Fitting a nanobody to a loop-rich site on a DUF6883 domain

A protein surface made mostly of loops poses a particular chemical problem: much of what it offers is backbone, whose hydrogen bonds demand precise geometry. This site, on a DUF6883 domain-containing protein from Cyanophyceae, mixes such backbone with tyrosine rings and acidic side chains. The binder is a nanobody, numbered sequentially along its chain like the target. All structures and effects described here come from prediction and may not reflect real binding.

Target sequence: MKLPYGDQADVKQITDKLQTYSLSLTHPNGKHKARLFRAKLGITINNQDFLITKLREVAAHYKNFELTNSDQYGERYVAVFPMTTTVGTAQILSAWIIRPGETYPRLTSVYPIRN

Starting nanobody: EVQLLESGGGLVQAGDSLRLSCAASGRTFSSLSFGWFRQAPGKEREFVAAILSVRGSTYYADSVKGRFTISRDNAKNTVYLQMNSLKPEDTAIYYCAALVPKGPKRVSEEEDYDYWGQGTQVTVSS

The two are predicted to dock like this:
Amino acid sequence: MKLPYGDQADVKQITDKLQTYSLSLTHPNGKHKARLFRAKLGITINNQDFLITKLREVAAHYKNFELTNSDQYGERYVAVFPMTTTVGTAQILSAWIIRPGETYPRLTSVYPIRN
Amino acid sequence: EVQLLESGGGLVQAGDSLRLSCAASGRTFSSLSFGWFRQAPGKEREFVAAILSVRGSTYYADSVKGRFTISRDNAKNTVYLQMNSLKPEDTAIYYCAALVPKGPKRVSEEEDYDYWGQGTQVTVSS
């Protein structure tokens, strides 16, 4: 399925999540994701625009999202998509939430997974 | 551009039921989220109920939950508010509103709605 309201994914929310967590080499839990992004794809905070652009494209157009959970805190969706850079190719897991009464998705997690 | 026309208001007794209708025209109906708001004399306008464009999820103010039901009919481009077990406290002008899902919006926030109807009076006598 497509991500509901996927074309309304907010670039500021995505950027903040990447900078403070998924691409942060100093975050106690996010640093492992940041290391994988650098090692597999050469992606860091310094060139994150490539990942932001890809995430917005996936949110708006990707057709293989899965609803993984629906409860009082919202609906959670996951998509796995390929990404290629000059460093390599990896499968990327992206996790999203639509909170109750909101008409846009929020990025909750993103990281390269094993082949 | 969206035009909204409410109907179905009137005078009823406490415990009665009433169904409001909101006819929508202009934009593609199926792409819009809709809300009902109400304003009692001397009070600020308050959220009543909403129905989202995607998946048709519904949300209600606590004061009406279990008594009111919002629904939509895409074939007729119409939104309904079924109001059961009406109380004198439900006396208000009821407004239909439409929300275009552009930018970060929440259906309970009246400031996030793009189009508004003129309202219909509901009066509940004890």
């Amino acid at each position: 399925m497509k991500l509901p309201y996927g074309d309304q994914a907010d670039v500021k929310q995505i950027t903040d999540k990447l900078q403070t967590y998924s691409l942060s080499l100093t975050h106690p839990n996010g640093k492992h994701k940041a290391r994988l992004f650098r090692a597999k794809l050469g992606i860091t905070i310094n060139n994150q625009d490539f990942l932001i652009t890809k995430l917005r494209e996936v949110a708006a157009h990707y057709k293989n999202f899965e609803l993984t959970n629906s409860d009082q805190y919202g609906e959670r969706y996951v998509a796995v998509f390929p990404m290629t850079t000059t460093v390599g190719t990896a499968q990327i897991l992206s996790a999203w939430i639509i909170r109750p009464g909101e008409t846009y998705p929020r990025l909750t997690s993103v990281y390269p997974i094993r082949n | 551009e969206v035009q909204l026309l409410e109907s179905g208001g009137g005078l009823v007794q406490a415990g009665d039921s009433l169904r409001l209708s909101c006819a929508a025209s202009g934009r593609t109906f199926s792409s819009l989220s809709f809300g009902w708001f109400r304003q009692a004399p001397g009070k600020e306008r308050e959220f009543v109920a909403a129905i989202l464009s995607v998946r048709g999820s519904t949300y209600y103010a606590d004061s009406v939950k279990g008594r009111f039901t919002i629904s939509r009919d895409n074939a007729k481009n119409t939104v309904y508010l079924q109001m059961n077990s009406l109380k004198p406290e439900d006396t208000a002008i009821y407004y239909c509103a439409a929300l275009v899902p552009k930018g970060p919006k929440r259906v309970s926030e009246e400031e996030d709605y793009d189009y508004w109807g003129q309202g219909t009076q509901v009066t509940v006598s004890s």

At the outset, the binder's CDR2 meets target Pro4, Tyr5 and Glu75, while CDR3 reaches target Gln8 and follows the loop from Pro100 to Tyr104. Each mutation alters the binder, and each mutant is compared with the working design, the best so far.

With p.Tyr59Phe introduced, predicted affinity holds steady. Either ring at this CDR2 position rests against target Pro100 and Gly101, so the hydroxyl seems dispensable. The working design keeps tyrosine.

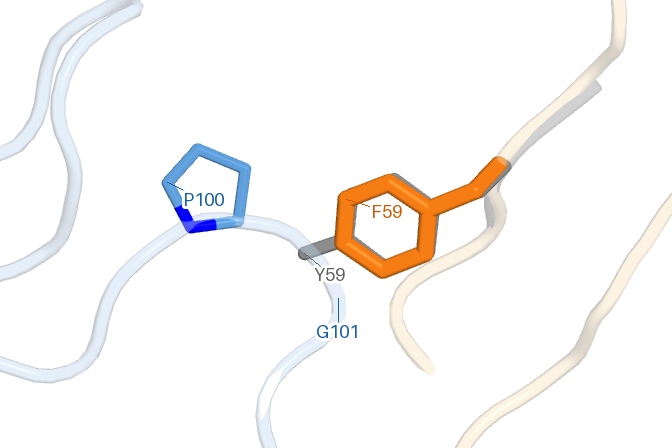
Mutation p.Tyr59Phe beside target Pro100 and Gly101, with the old side chain gray, the new one orange and target residues blue. Dashes in these pictures mark polar contacts in a single prediction; the description keeps to bonds found in a majority of the models.

With p.Pro104Gln, the binder is predicted to grip the target better. Proline in CDR3 simply lies against target Tyr104. Glutamine keeps that contact, reaches target Asp10 and hydrogen-bonds to the backbone of target Gln8, suggesting that a longer, polar side chain suits this edge. Binder Ser57 also gains a hydrogen bond to target Glu75. This mutant becomes the working design.

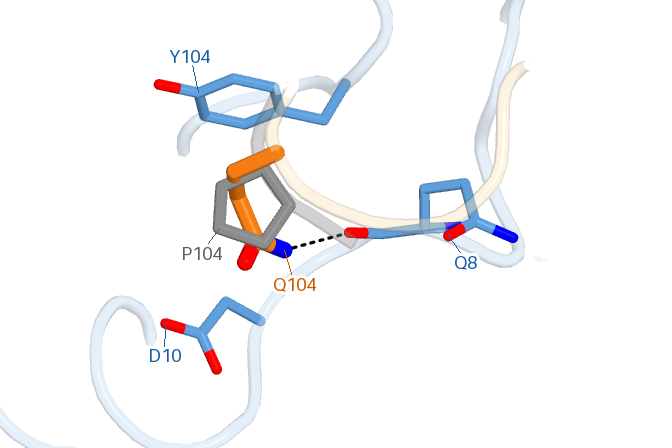
Mutation p.Pro104Gln with target Gln8, Asp10 and Tyr104.

For predicted binding, p.Gly103Leu/p.Val107Ser is severely detrimental. Both original CDR3 residues bond through their backbones, Gly103 to target Gln8 and Val107 to target Gly101. The mutant cannot be placed reliably, so crowding by leucine and loss of valine's nonpolar contact remain guesses. Neither is kept.

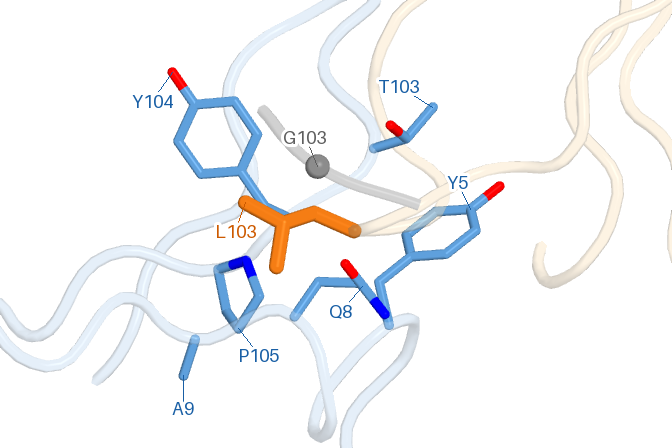
Mutation p.Gly103Leu, overlaid on the earlier pose, near target Tyr5, Gln8 and Tyr104.

With p.Ser33Ile applied, binding is expected to be enhanced. Serine in CDR1 only grazes target Tyr5, whereas isoleucine sits against both that ring and target Thr103. The larger nonpolar side chain probably fills space between them. It joins the working design.

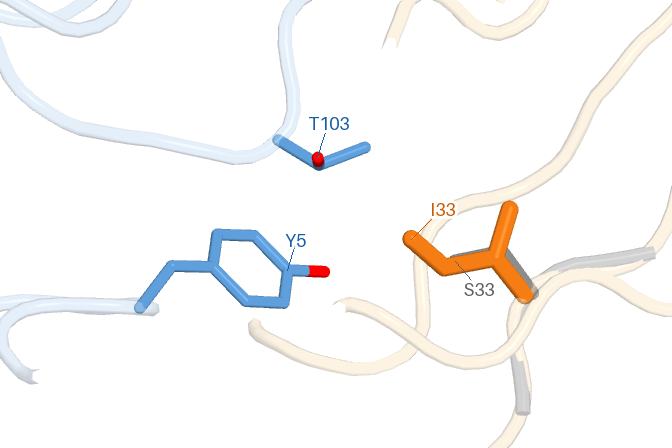
Mutation p.Ser33Ile with target Tyr5 and Thr103.

With p.Gln104Gly introduced, modelled affinity falls sharply. Glycine gives up glutamine's contacts with target Gln8 and Asp10 and scarcely reaches Tyr104. Binder Val54 and Lys105 lose backbone hydrogen bonds to target Tyr5 and Thr103, respectively, although binder Lys102 gains one to Thr103. Glutamine may therefore steady the surrounding interface, and it stays.

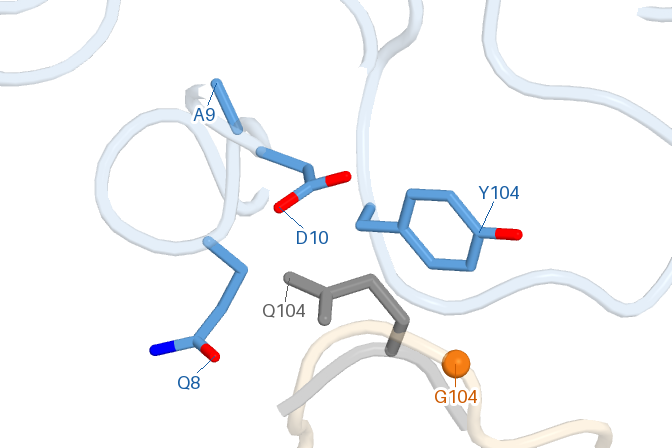
Mutation p.Gln104Gly with target Gln8, Asp10 and Tyr104.

With p.Leu52Phe/p.Ser108Asp, the binder is expected to grip far worse. Leu52 in CDR2 touches target Tyr5, while Ser108 in CDR3 has no lasting contact. No dependable complex emerges to show whether the added bulk or the added charge is responsible, and the pair is dropped.

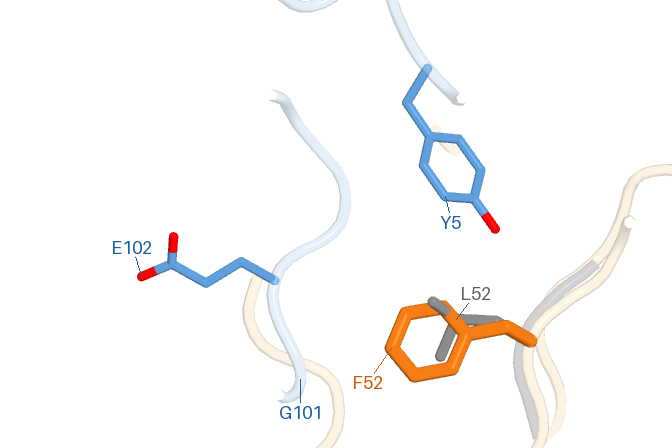
Mutation p.Leu52Phe, overlaid on the earlier pose, near target Tyr5, Gly101 and Glu102.

For computed binding, p.Gly103Tyr/p.Arg106Lys/p.Val107Ile is strongly detrimental. Tyrosine keeps the backbone bond to target Gln8 and adds contact with target Asp10 and Tyr104, and isoleucine behaves like valine. Lysine, however, loses arginine's salt bridge to target Glu102, and binder Ser53 and Val54 lose their hydrogen bonds to target Tyr5. These losses apparently outweigh the new contacts, and the mutant is set aside.

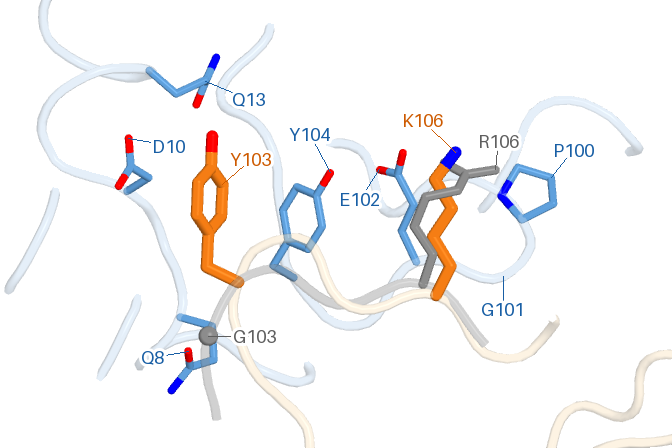
Mutations p.Gly103Tyr/p.Arg106Lys with target Gln8, Asp10, Glu102 and Tyr104.

With p.Val107His applied, predicted binding is greatly reduced. Valine nestles against target Gly101 while their backbones pair, but histidine yields no trustworthy arrangement. Its ring may be too broad for so close an approach. Valine is retained.

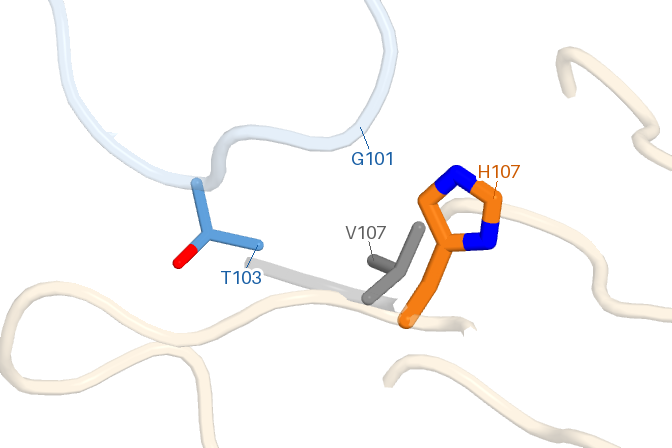
Mutation p.Val107His near target Gly101 and Thr103.

With p.Pro101Phe/p.Gly103Ser/p.Lys105His introduced, computed affinity drops steeply. In the working design's CDR3, Pro101 touches target Tyr5, Gly103 bonds to target Gln8, and Lys105 pairs its backbone with target Thr103. The mutant's position is uncertain. Replacing proline and glycine could reshape the loop, but no single mutation can be blamed, and none is kept.

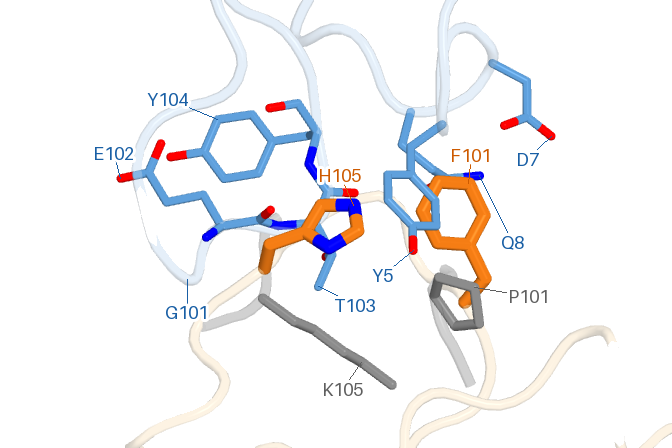
Mutations p.Pro101Phe/p.Lys105His, overlaid on the earlier pose, near target Tyr5, Gln8 and Thr103.

With p.Phe34Met/p.Arg106His/p.Val107Thr, the modelled binder grips better. Histidine trades the salt bridge to target Glu102 for a hydrogen bond to the backbone of target Pro100, while lying against target Gly101 and Glu102. Threonine keeps valine's contacts and adds a hydrogen bond to the Gly101 backbone. Neither residue at CDR1 position 34 steadily touches the target. Credit cannot be assigned from this mutant, but the salt bridge is evidently replaceable. All three enter the working design.

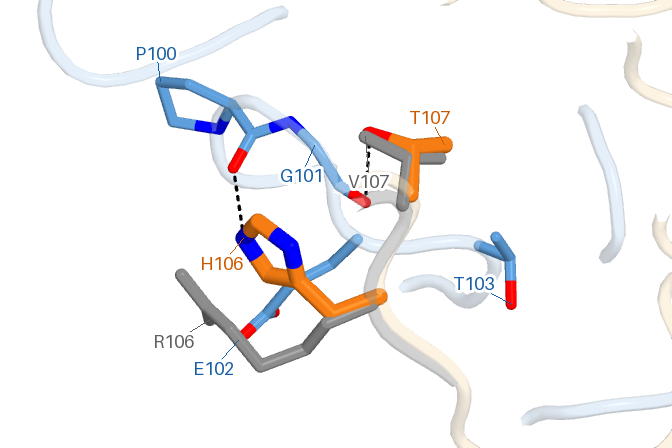
Mutations p.Arg106His/p.Val107Thr with target Pro100, Gly101 and Glu102.

For predicted binding, p.His106Tyr is highly detrimental. Histidine's fit against target Pro100 through Glu102 gives way to a complex that cannot be modelled with confidence. Tyrosine's larger ring perhaps cannot present a hydrogen-bond donor in the same place. Histidine stays.

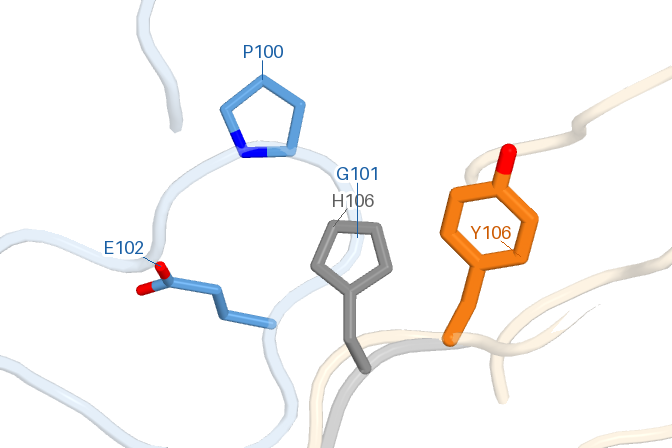
Mutation p.His106Tyr near target Pro100, Gly101 and Glu102.

With p.Leu52Phe applied alone, binding is expected to be maintained. Phenylalanine extends leucine's contact with target Tyr5 to target Gly101, Glu102 and Thr103. In exchange, binder Thr107 stops resting against Gly101, and binder Arg55 loses a hydrogen bond to target Tyr77. The ring's tolerance here casts suspicion on Asp108 in the earlier pair, although the background has since changed. The working design keeps leucine.

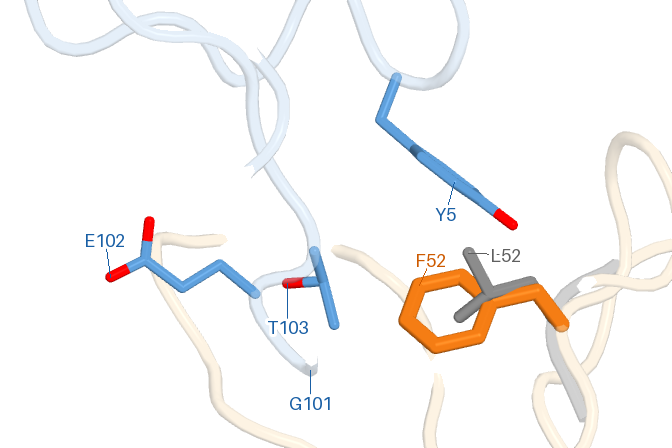
Mutation p.Leu52Phe with target Tyr5, Gly101, Glu102 and Thr103.

With p.Leu52Ser/p.Ser57Trp/p.Thr107Asn introduced, predicted affinity falls a long way. Serine swaps nonpolar contact with target Tyr5 for a hydrogen bond, tryptophan keeps a bond to target Glu75 and leans on it, and asparagine loses threonine's extra bond to target Gly101. CDR3 gains contacts with target Thr103 and Asp10, but binder Ser53 and Val54 lose backbone bonds to Tyr5, and Arg55 its bond to target Tyr77. A loosened CDR2 may explain the decline. The mutant is discarded.

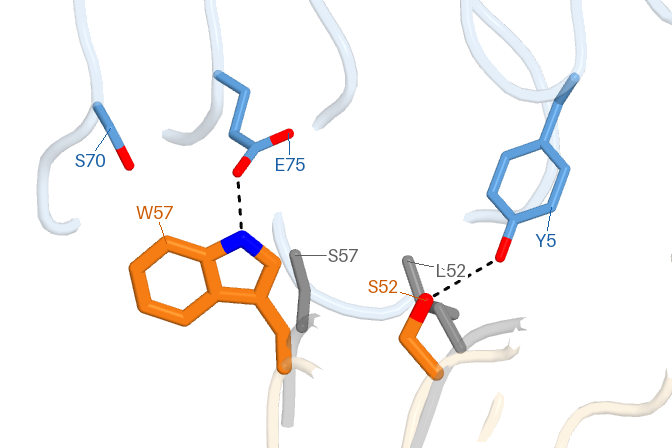
Mutations p.Leu52Ser/p.Ser57Trp with target Tyr5, Ser70 and Glu75.

With p.Tyr59Pro/p.Leu99Tyr, the binder is predicted to grip much worse. The mutations remove the ring lying over target Pro100 and Gly101 and enlarge the CDR3 residue touching target Thr103. Proline might also distort the binder's strand, but without a credible complex the cause stays open. Neither is adopted.

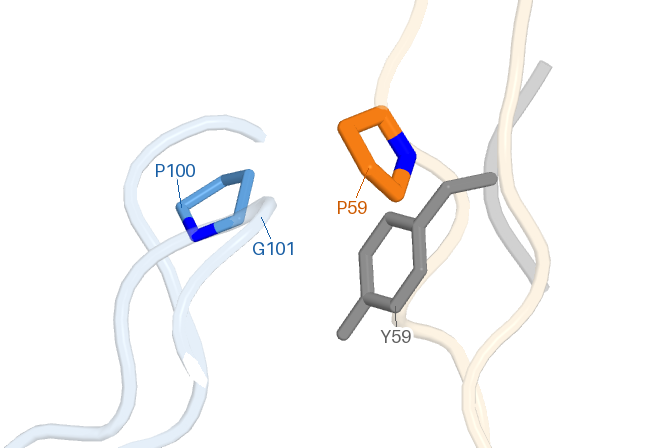
Mutation p.Tyr59Pro near target Pro100 and Gly101.

For modelled binding, p.Ser53Thr/p.Val54Leu/p.Gly103Asp is very detrimental. Binder Ser53 and Val54 hydrogen-bond to target Tyr5, Val54 also touches target Pro4, and Gly103 bonds to target Gln8. The mutant finds no convincing placement. Extra bulk in CDR2 or a new charge on an acidic surface could be responsible, and the working design stands.

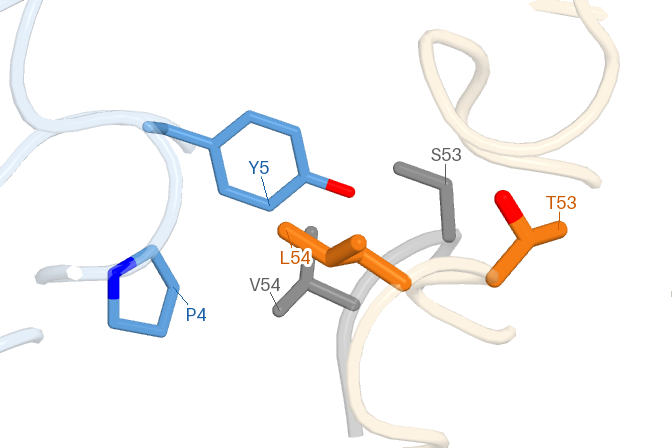
Mutations p.Ser53Thr/p.Val54Leu near target Pro4 and Tyr5.

With p.Thr107Val applied, predicted binding is maintained. Restoring valine removes the extra hydrogen bond to target Gly101 but preserves the backbone pairing and close contact. Shape seems to matter more than the hydroxyl, so the earlier gain probably comes from binder His106, Met34 or both. Threonine remains in the working design.

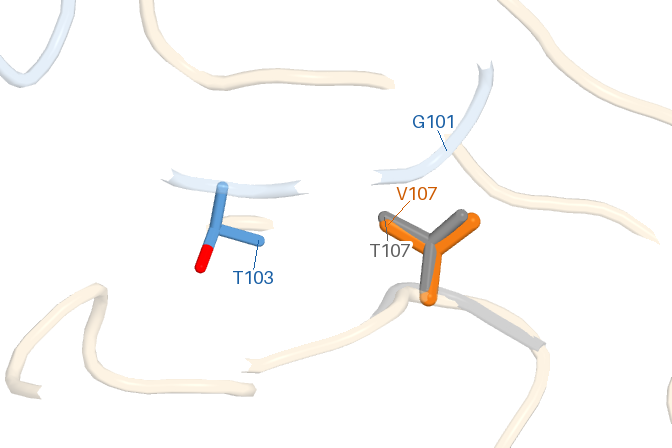
Mutation p.Thr107Val with target Gly101 and Thr103.

With p.Leu52Phe/p.Thr107Val introduced, predicted affinity rises, although each mutation is neutral alone. Phenylalanine again spans target Tyr5 and Gly101 through Thr103, and binder Arg55 again loses its bond to target Tyr77. Valine lacks threonine's extra hydrogen bond but stays seated against Gly101 beside the ring, as threonine does not. This suggests that the two nonpolar side chains fit together better. Both are kept.

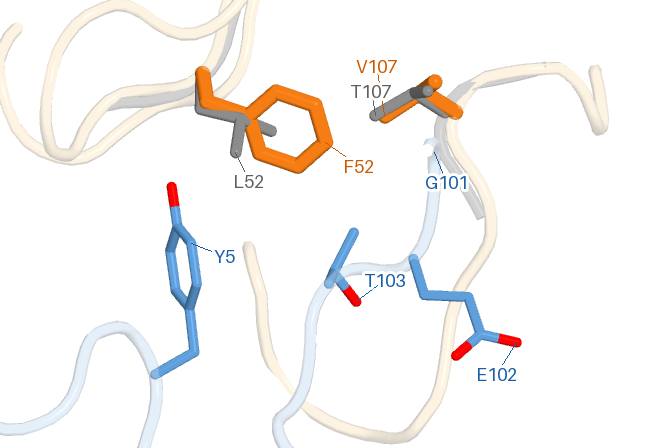
Mutations p.Leu52Phe/p.Thr107Val with target Tyr5, Gly101, Glu102 and Thr103.

This mutant is the best overall, with a confidently modelled interface and far better predicted binding than the starting nanobody. Its net mutations are p.Ser33Ile/p.Phe34Met/p.Leu52Phe/p.Pro104Gln/p.Arg106His.

Final nanobody: EVQLLESGGGLVQAGDSLRLSCAASGRTFSSLIMGWFRQAPGKEREFVAAIFSVRGSTYYADSVKGRFTISRDNAKNTVYLQMNSLKPEDTAIYYCAALVPKGQKHVSEEEDYDYWGQGTQVTVSS

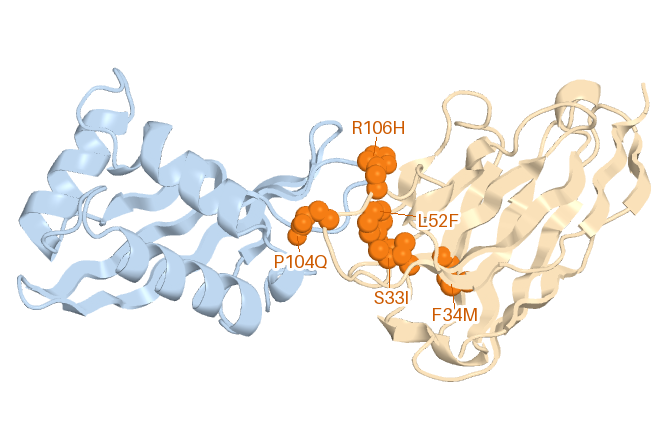
The final complex, with the target pale blue, the binder pale orange and side chains that differ from the start as orange spheres.

The predictions favor a binder that covers target Tyr5 and Thr103 with nonpolar side chains while preserving its backbone hydrogen bonds. On the binder, this means isoleucine at 33 and phenylalanine at 52, partnered by compact valine at 107. Glutamine at 104 supplies polar reach toward target Gln8 and Asp10, histidine at 106 fits the target's Pro100 to Glu102 turn, and either ring tested serves at 59. Binder Ser53, Val54 and Lys105 hold the backbone bonds to target Tyr5 and Thr103, while Arg55 and Ser57 engage target Glu75.

The predictions disfavor glycine at binder position 104, tyrosine at 106 and histidine at 107. Every mutant replacing binder Gly103 also fares badly, though each carries other mutations. New contacts do not appear to compensate when CDR2 loses its backbone bonds to target Tyr5.